Each chain is numbered sequentially along the sequence shown, so antibody positions do not follow a standard antibody scheme.

The target was bacterial thioredoxin: MGNFATDVTDAAFESNVLGSDKPVLVDFWAEWCGPCRMIAPSVEAVAEEFKGRASFYKMNVDENPVVPDKFGIRGIPTLILFKGGVEQERIVGAVSREAIAKVVGKYAGTAEAAA

The starting binder was an antibody Fv, a paired heavy-chain and light-chain variable domain: VH: EVQLQESGPSLVKPSQTLSLTCSVTGDSAGRRAWSWIRKFPGNKLEYMGYIDVFDNTDYHPSLKSRISITRDTSKNQHYLQLSSVTTEDTATYYCANKSLDYWGEGTLVTVSA VL: DIVLTQSPATLSVTPGDSVSLSCRASQSLGKELHWYQQKSHESPRLLIKYANKLLSGIPSRFSGSGSGTDFTLSINSVETEDFGMYFCQQALTNLGTFGGGTKLEIK

Structure prediction before any mutation:
Amino acid sequence: MGNFATDVTDAAFESNVLGSDKPVLVDFWAEWCGPCRMIAPSVEAVAEEFKGRASFYKMNVDENPVVPDKFGIRGIPTLILFKGGVEQERIVGAVSREAIAKVVGKYAGTAEAAA
Amino acid sequence: EVQLQESGPSLVKPSQTLSLTCSVTGDSAGRRAWSWIRKFPGNKLEYMGYIDVFDNTDYHPSLKSRISITRDTSKNQHYLQLSSVTTEDTATYYCANKSLDYWGEGTLVTVSA
Amino acid sequence: DIVLTQSPATLSVTPGDSVSLSCRASQSLGKELHWYQQKSHESPRLLIKYANKLLSGIPSRFSGSGSGTDFTLSINSVETEDFGMYFCQQALTNLGTFGGGTKLEIK
Repeated sequence: MGNFATDVTDAAFESNVLGSDKPVLVDFWAEWCGPCRMIAPSVEAVAEEFKGRASFYKMNVDENPVVPDKFGIRGIPTLILFKGGVEQERIVGAVSREAIAKVVGKYAGTAEAAA
Repeated sequence: EVQLQESGPSLVKPSQTLSLTCSVTGDSAGRRAWSWIRKFPGNKLEYMGYIDVFDNTDYHPSLKSRISITRDTSKNQHYLQLSSVTTEDTATYYCANKSLDYWGEGTLVTVSA
Repeated sequence: DIVLTQSPATLSVTPGDSVSLSCRASQSLGKELHWYQQKSHESPRLLIKYANKLLSGIPSRFSGSGSGTDFTLSINSVETEDFGMYFCQQALTNLGTFGGGTKLEIK
């Protein structure tokens, strides 16, 4: 496991996510969430694939209640793609690496899948 | 550091509703997923249920008809109600976070006529 | 229903002994198994997550191993403060079930 997707808090969310000049994917998770743990390697792999073109963060909803409430998060995992300070797209539930990469690619340009 | 404290009656009569409060303090006393666990005489542990950060609940199948877990975030409290108790509900009741790394001190509740 | 069977029910040892406590699951858990210690008149204390991840602050004489259906908690050179109950808990489901416990007591 690398650390291309890094933690973000309620306090840092405005500057790091909404203030970014890049597309930002935020992975909303909690330790008690089995499906969240299952997709974590896929999020990390996509974060490495899009390094420099998109930013990736993880937000623990047990420790950071403000942002999840603001964006109406009703279940986890939830992945939200932000660009220009605005939510563009979200994925609710466990999904494949390919599905995550397709969403990110729409906003950061397509990363060529290694064949 | 999160700290949890159970409060409520230590003696409840059969057929009544057991009502317990968990008070949460510390750095992360905000909205979390919270659980209730009980330990029966004889050292058997039972995960009773939880309320998650989104107010979704999930309950042990044997308790679904009698259990309610709720919360009041403004008071940093969450609650257990167990209706129609019998002597088989005599146990030590613990509140904890969903991941069970923070536990309250536990409160013994005896159900007796 | 996932059933966890802990053995032995009671283990009597002398301080300094090394011991292993068994937890067997009725179906594969992968590594979704946690271990707890509960001393008399105390709340349970989480020792090990995910079969082998020792929590910060837990003495290094504790270790966990196993995956699938067979899990072991090992205590190398038991100390007097280690006596008490030990429980395993499956973390595969949201309402993770507990084993019946092993009592570690002084011989």

The site was a compact patch built from three stretches of thioredoxin: Glu31 to Arg37, the neighbouring pair Val61 and Asp62, and the loop from Ile73 to Ile76. The first stretch holds the Trp-Cys-Gly-Pro-Cys motif, the enzyme's redox centre. The patch mixed an exposed aromatic ring (Trp32), greasy side chains (Val61, Ile73, Ile76), charges of both signs (Glu31, Asp62, Arg37) and open backbone.

In the starting model, heavy-chain Phe54 lay over residues 73 to 76, and heavy-chain Ala33, Asp52 and Lys98 sat against Trp32. The light chain supplied charge, pairing Glu32 with Arg37 and Lys49 with Glu31. Nobody measured binding here: the structures and the outcomes alike came from a prediction model.

The first mutant carried heavy-chain R32K, in the first heavy-chain loop (CDR-H1). Arg32 had rested against the target's Asp62. The prediction put the mutant level with the starting design, which stayed the working design. Lys32 now hydrogen-bonded to the backbone of Asp62, and the backbone of light-chain Ala91 gained a hydrogen bond to Arg37, but the backbone of heavy-chain Ala33 lost its own to Asp62. These gains and losses may have offset one another.

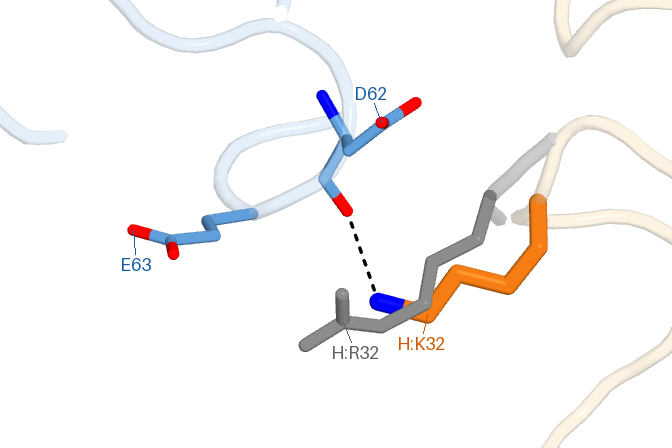
Heavy-chain R32K beside the target's Asp62 and Glu63, with the old side chain in gray, the new one in orange and the target's residues in blue. Each close-up shows one of several predicted models, with close polar atoms joined by dashes; the discussion ignores those that don't recur across predictions.

Heavy-chain R32L was tried at the same position, replacing the arginine that lay against Asp62 with a greasy side chain. The mutant came out behind in the prediction, and the working design was kept. Leu32 was not placed with confidence, so no new contacts could be read. Leucine has no charge to offer an acidic neighbour, which probably counted against it.

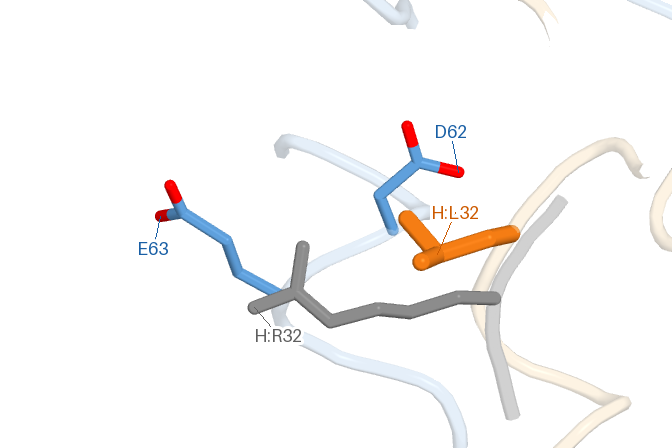
Heavy-chain R32L near the target's Asp62 and Glu63.

The next mutant paired two heavy-chain mutations, F54Y in CDR-H2 and S99V in CDR-H3. Phe54 had covered Ile73, Arg74, Gly75 and Ile76, while Ser99 had only grazed Glu31 and Trp32. The modelled interface deteriorated badly, and the working design stood. Neither new side chain was placed reliably. Tyrosine adds a polar hydroxyl to a ring that had sat among largely apolar neighbours, a possible cause, but the pair cannot be untangled.

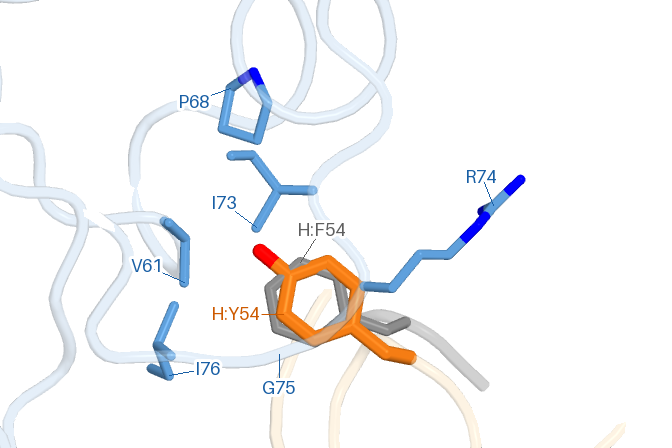
Heavy-chain F54Y near the target's Val61, Pro68, Ile73, Arg74, Gly75 and Ile76.

Heavy-chain R32L then returned together with light-chain K49H. Lys49, a framework residue, had formed a salt bridge with the target's Glu31; Arg32 had packed against Asp62. The double mutant was predicted to impair binding severely and was not carried forward. The model gave no trustworthy position for either replacement. Histidine is shorter than lysine and mostly uncharged at neutral pH, so a weakened pairing with Glu31 may have added to the trouble already seen with Leu32.

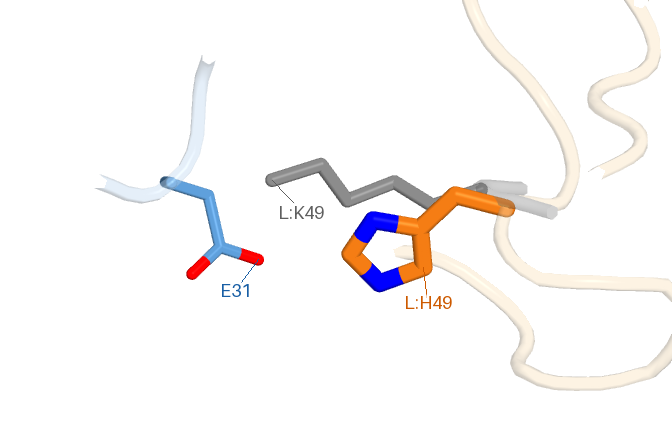
Light-chain K49H opposite the target's Glu31.

Heavy-chain N56D changed one CDR-H2 residue whose side chain had hydrogen-bonded to the backbone of the target's Arg74. The swap keeps the size almost the same but turns a neutral amide into a negatively charged acid. It was predicted to diminish binding sharply, and Asn56 stayed. No confident contacts were modelled for Asp56. The neutral amide probably suited that stretch of backbone better than a charged group did.

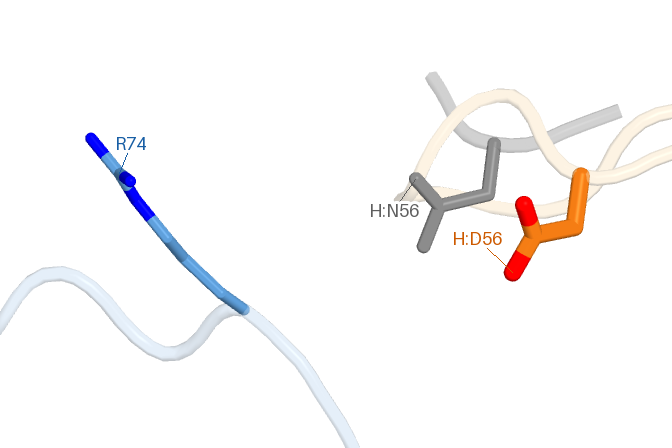
Heavy-chain N56D at the target's Arg74.

On the light chain, E32G removed the whole side chain of a CDR-L1 residue that had formed a salt bridge with the target's Arg37. The mutant fell far behind the working design in the prediction, and Glu32 was retained. The model could not settle the altered interface. Glycine has nothing with which to answer the positive charge of Arg37, the likeliest source of the loss.

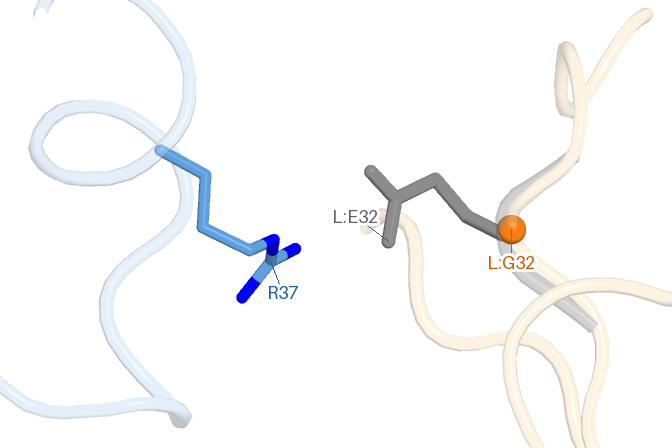
Light-chain E32G near the target's Arg37, with the mutant laid onto the earlier design's pose.

Light-chain E32R tested the opposite charge at that position, again in place of the glutamate paired with Arg37. Here too the modelled interface deteriorated by a wide margin, and the working design was unchanged. Arg32 had no dependable placement. Two positive side chains facing each other would be expected to repel, which fits the result.

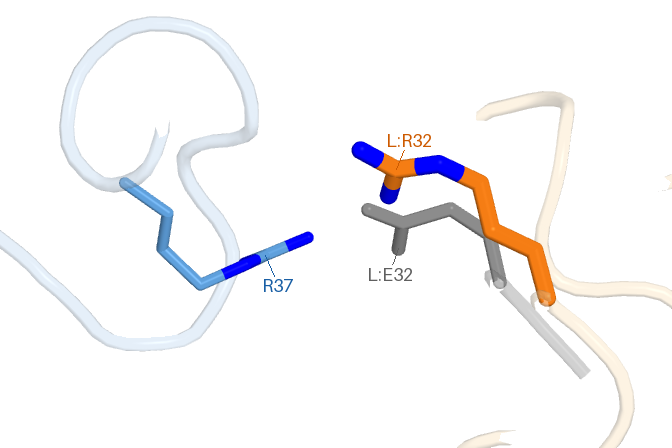
Light-chain E32R facing the target's Arg37.

Two neighbours in CDR-H2 changed together in the following mutant, heavy-chain V53T and F54L. Val53 had packed on the target's Val61, and Phe54 on residues 73 to 76. Predicted binding was much poorer, so both original residues remained. Neither Thr53 nor Leu54 was positioned with confidence. Leucine is greasy but lacks the broad, flat ring of phenylalanine, which may have mattered; the share owed to Thr53 is unknown.

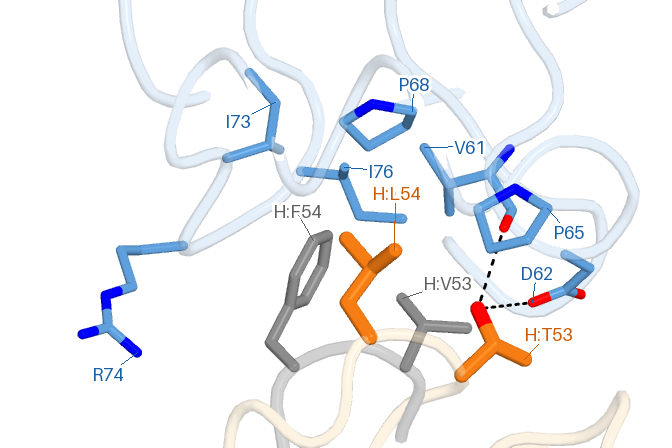
Heavy-chain V53T and F54L near the target's Val61, Asp62, Pro65, Pro68, Ile73, Arg74 and Ile76.

The next mutant joined heavy-chain S99T, in CDR-H3, with light-chain A91Y, in CDR-L3. Both original residues were small and made only marginal contact, Ser99 with Glu31 and Trp32, Ala91 with Arg37. This pair was predicted to improve binding, and both mutations were carried forward. Thr99 now packed on Glu31 and Trp32, and Tyr91 packed on Trp32. The added bulk, including an aromatic ring beside the tryptophan, probably helped, though the pair did not show which mutation did more.

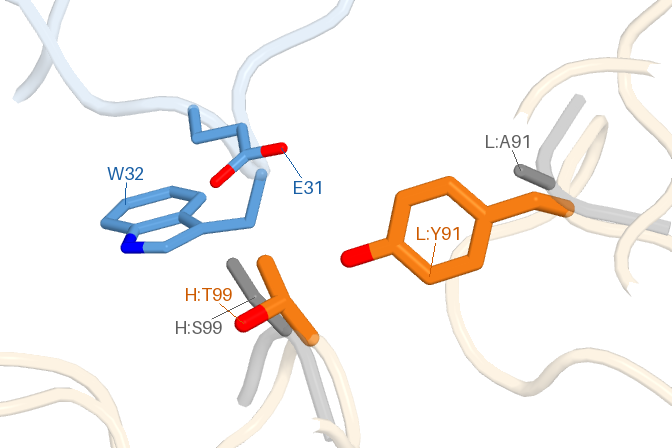
Heavy-chain S99T and light-chain A91Y around the target's Glu31 and Trp32.

Heavy-chain F54H was then tried in the new working design, where Phe54 reached Val61 as well as residues 73 to 76. Histidine keeps an aromatic ring but makes it smaller and more polar. The mutant was predicted to bind far less well, and Phe54 stayed. His54 had no confidently modelled contacts. A polar ring was likely a poor match for a surface lined with valine and isoleucine.

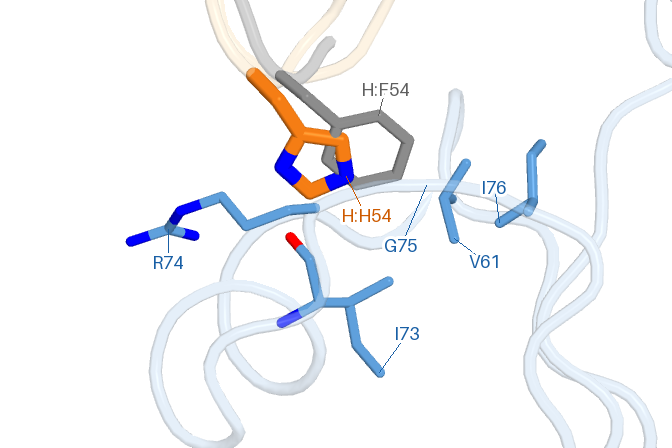
Heavy-chain F54H near the target's Val61, Ile73, Arg74, Gly75 and Ile76, with the mutant laid onto the earlier design's pose.

Heavy-chain V53N put a polar amide where Val53 had packed on the target's Val61 and Asp62. The mutant came out ahead in the prediction, and N53 joined the working design. Asn53 hydrogen-bonded to the backbone of Val61 and to Asp62. There was a price nearby: Arg32 no longer packed firmly on Asp62, and the backbone of Ala33 lost its hydrogen bond there. The polar contacts gained by Asn53 presumably outweighed those losses.

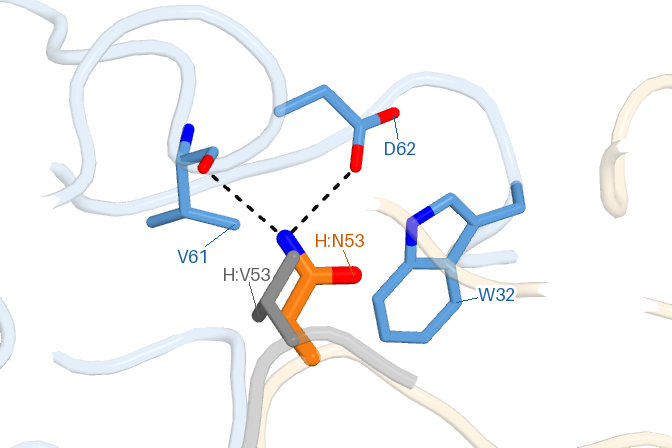
Heavy-chain V53N near the target's Trp32, Val61 and Asp62.

Another double mutant combined heavy-chain F54L with light-chain Y50L. Phe54 still covered Val61 and residues 73 to 76; Tyr50, in CDR-L2, hydrogen-bonded to Glu31 and packed on Arg37. The modelled interface deteriorated greatly, and neither mutation was kept. Both leucines lacked a reliable pose. Leucine cannot replace the hydrogen bond from Tyr50, and it gives up an aromatic ring at both positions, but the two effects were not separated.

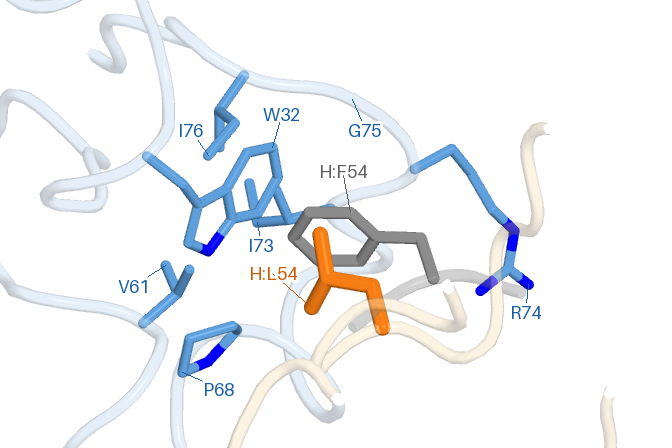
Heavy-chain F54L near the target's Trp32, Val61, Pro68, Ile73, Arg74, Gly75 and Ile76.

Heavy-chain R32K came back, this time beside Asn53. In this working design Arg32 made only slight contact with Asp62. The mutation was now predicted to boost binding, and Lys32 was carried forward. Lys32 packed on Asp62 and hydrogen-bonded to its backbone, while Asn53 gained a hydrogen bond to Trp32. The same swap had made no difference in the starting design, so its value seemed to depend on its surroundings, perhaps because Arg32 now had less contact to lose.

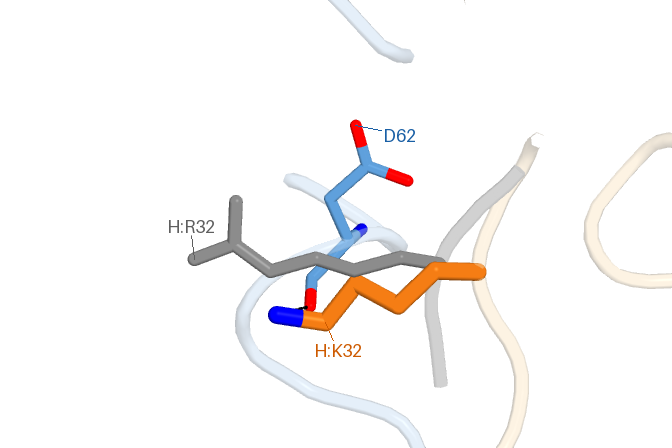
Heavy-chain R32K at the target's Asp62.

Light-chain Y91S cut back the CDR-L3 tyrosine, which packed on Trp32 and Arg37 and also hydrogen-bonded to Arg37 through its backbone. The mutant was predicted to impair binding, and Tyr91 stayed. Ser91 kept the backbone hydrogen bond and added one from its side chain, and heavy-chain Lys98 gained one to the backbone of Trp32. However, the packing on Trp32 and Arg37 disappeared, as did the salt bridge between light-chain Lys49 and Glu31. Loss of the large aromatic surface was probably the main cost.

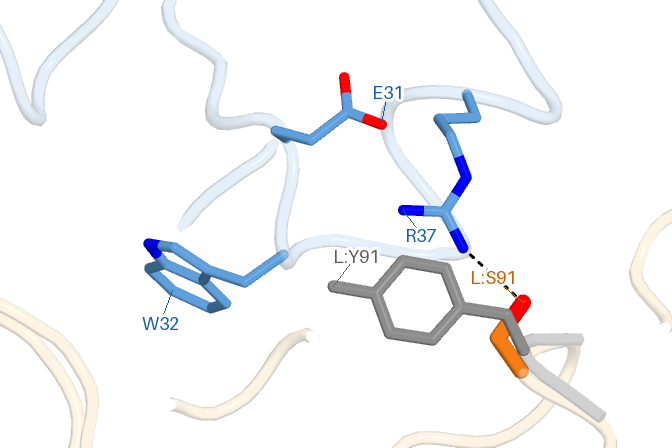
Light-chain Y91S near the target's Glu31, Trp32 and Arg37.

Next came heavy-chain N53R with light-chain E32S. Asn53 had hydrogen-bonded to Trp32 and Asp62, and Glu32 had held its salt bridge with Arg37. The double mutant ranked behind the working design in predicted binding, and both residues were retained. Arg53 was far from idle: it packed on Val61, hydrogen-bonded to its backbone and formed a salt bridge with Asp69. Heavy-chain Tyr50 also gained contact with Trp32, but Phe54 lost Ile76 and Ser32 made no steady contact. The lost charge pairing with Arg37 may explain much of the result, though Arg53 was never tested alone.

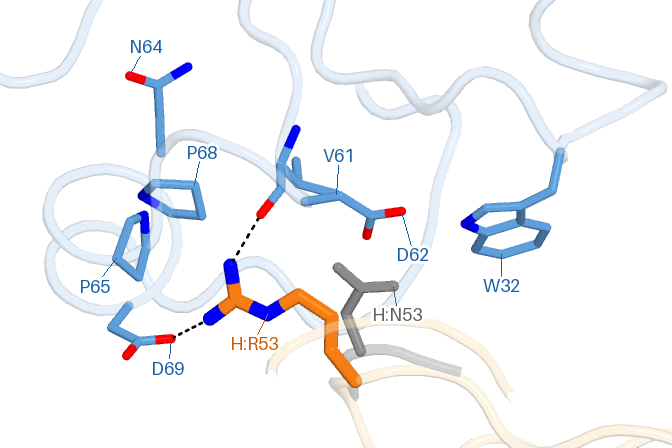
Heavy-chain N53R near the target's Trp32, Val61, Asp62, Asn64, Pro65, Pro68 and Asp69.

Heavy-chain K32F replaced the lysine that packed on Asp62 and hydrogen-bonded to its backbone. The mutant was predicted to weaken binding heavily, and Lys32 remained. Phe32 still packed on Asp62 but made no hydrogen bond. Contact alone was evidently not enough in the model; an uncharged, greasy ring probably suits an acidic residue poorly.

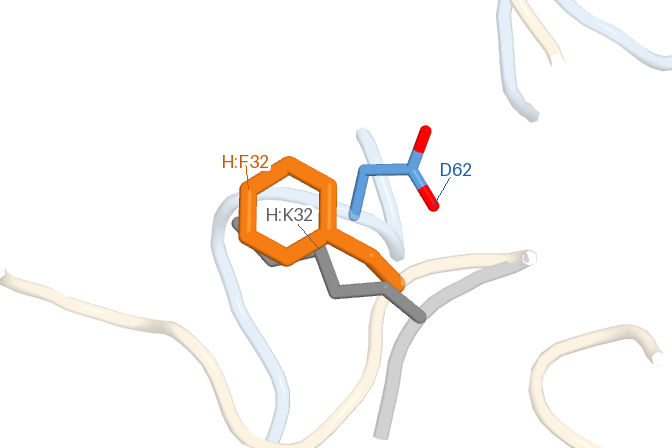
Heavy-chain K32F against the target's Asp62.

The best design overall was therefore the working design with heavy-chain R32K, V53N and S99T and light-chain A91Y, predicted to bind far better than the starting Fv: VH: EVQLQESGPSLVKPSQTLSLTCSVTGDSAGRKAWSWIRKFPGNKLEYMGYIDNFDNTDYHPSLKSRISITRDTSKNQHYLQLSSVTTEDTATYYCANKTLDYWGEGTLVTVSA VL: DIVLTQSPATLSVTPGDSVSLSCRASQSLGKELHWYQQKSHESPRLLIKYANKLLSGIPSRFSGSGSGTDFTLSINSVETEDFGMYFCQQYLTNLGTFGGGTKLEIK

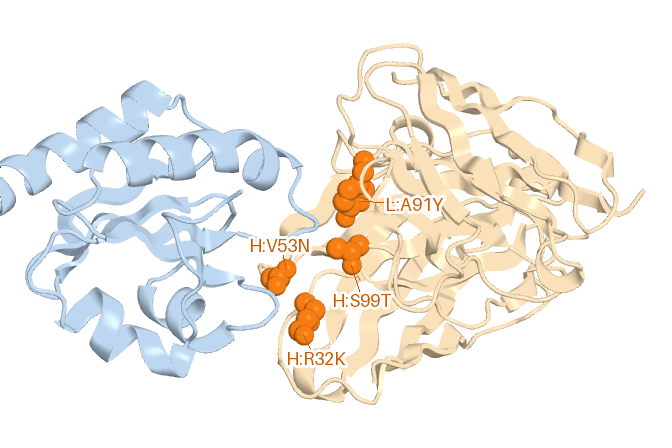
The whole final complex, with thioredoxin in pale blue, the binder in pale orange and the side chains that differ from the start as orange spheres.

For this face of thioredoxin, the predictions favoured a greasy aromatic anchor at heavy-chain 54, set over Val61 and residues 73 to 76. Phenylalanine outlasted histidine tested alone, and tyrosine and leucine tested only in company. Beside it, position 56 called for a neutral amide to reach the backbone of Arg74, not an acid.

Around Asp62, the model preferred polar or positive side chains: asparagine at heavy-chain 53 and lysine at 32. Leucine and phenylalanine at 32 both did worse, and lysine surpassed arginine only once Asn53 was present.

Trp32 rewarded surface. Tyrosine at light-chain 91 was supported by the loss seen with serine, while threonine at heavy-chain 99 arrived with that tyrosine and was never judged alone.

On the light chain, an acid at 32 was favoured opposite Arg37; removing or reversing its charge was costly, and serine fared poorly in a pair. Lysine at 49, opposite Glu31, and tyrosine at 50, touching Glu31 and Arg37, also looked worth keeping, although each was replaced only alongside another mutation. Above all, the predictions advised against greasy side chains facing Asp62, polar rings in the Phe54 position and a positive charge set against Arg37.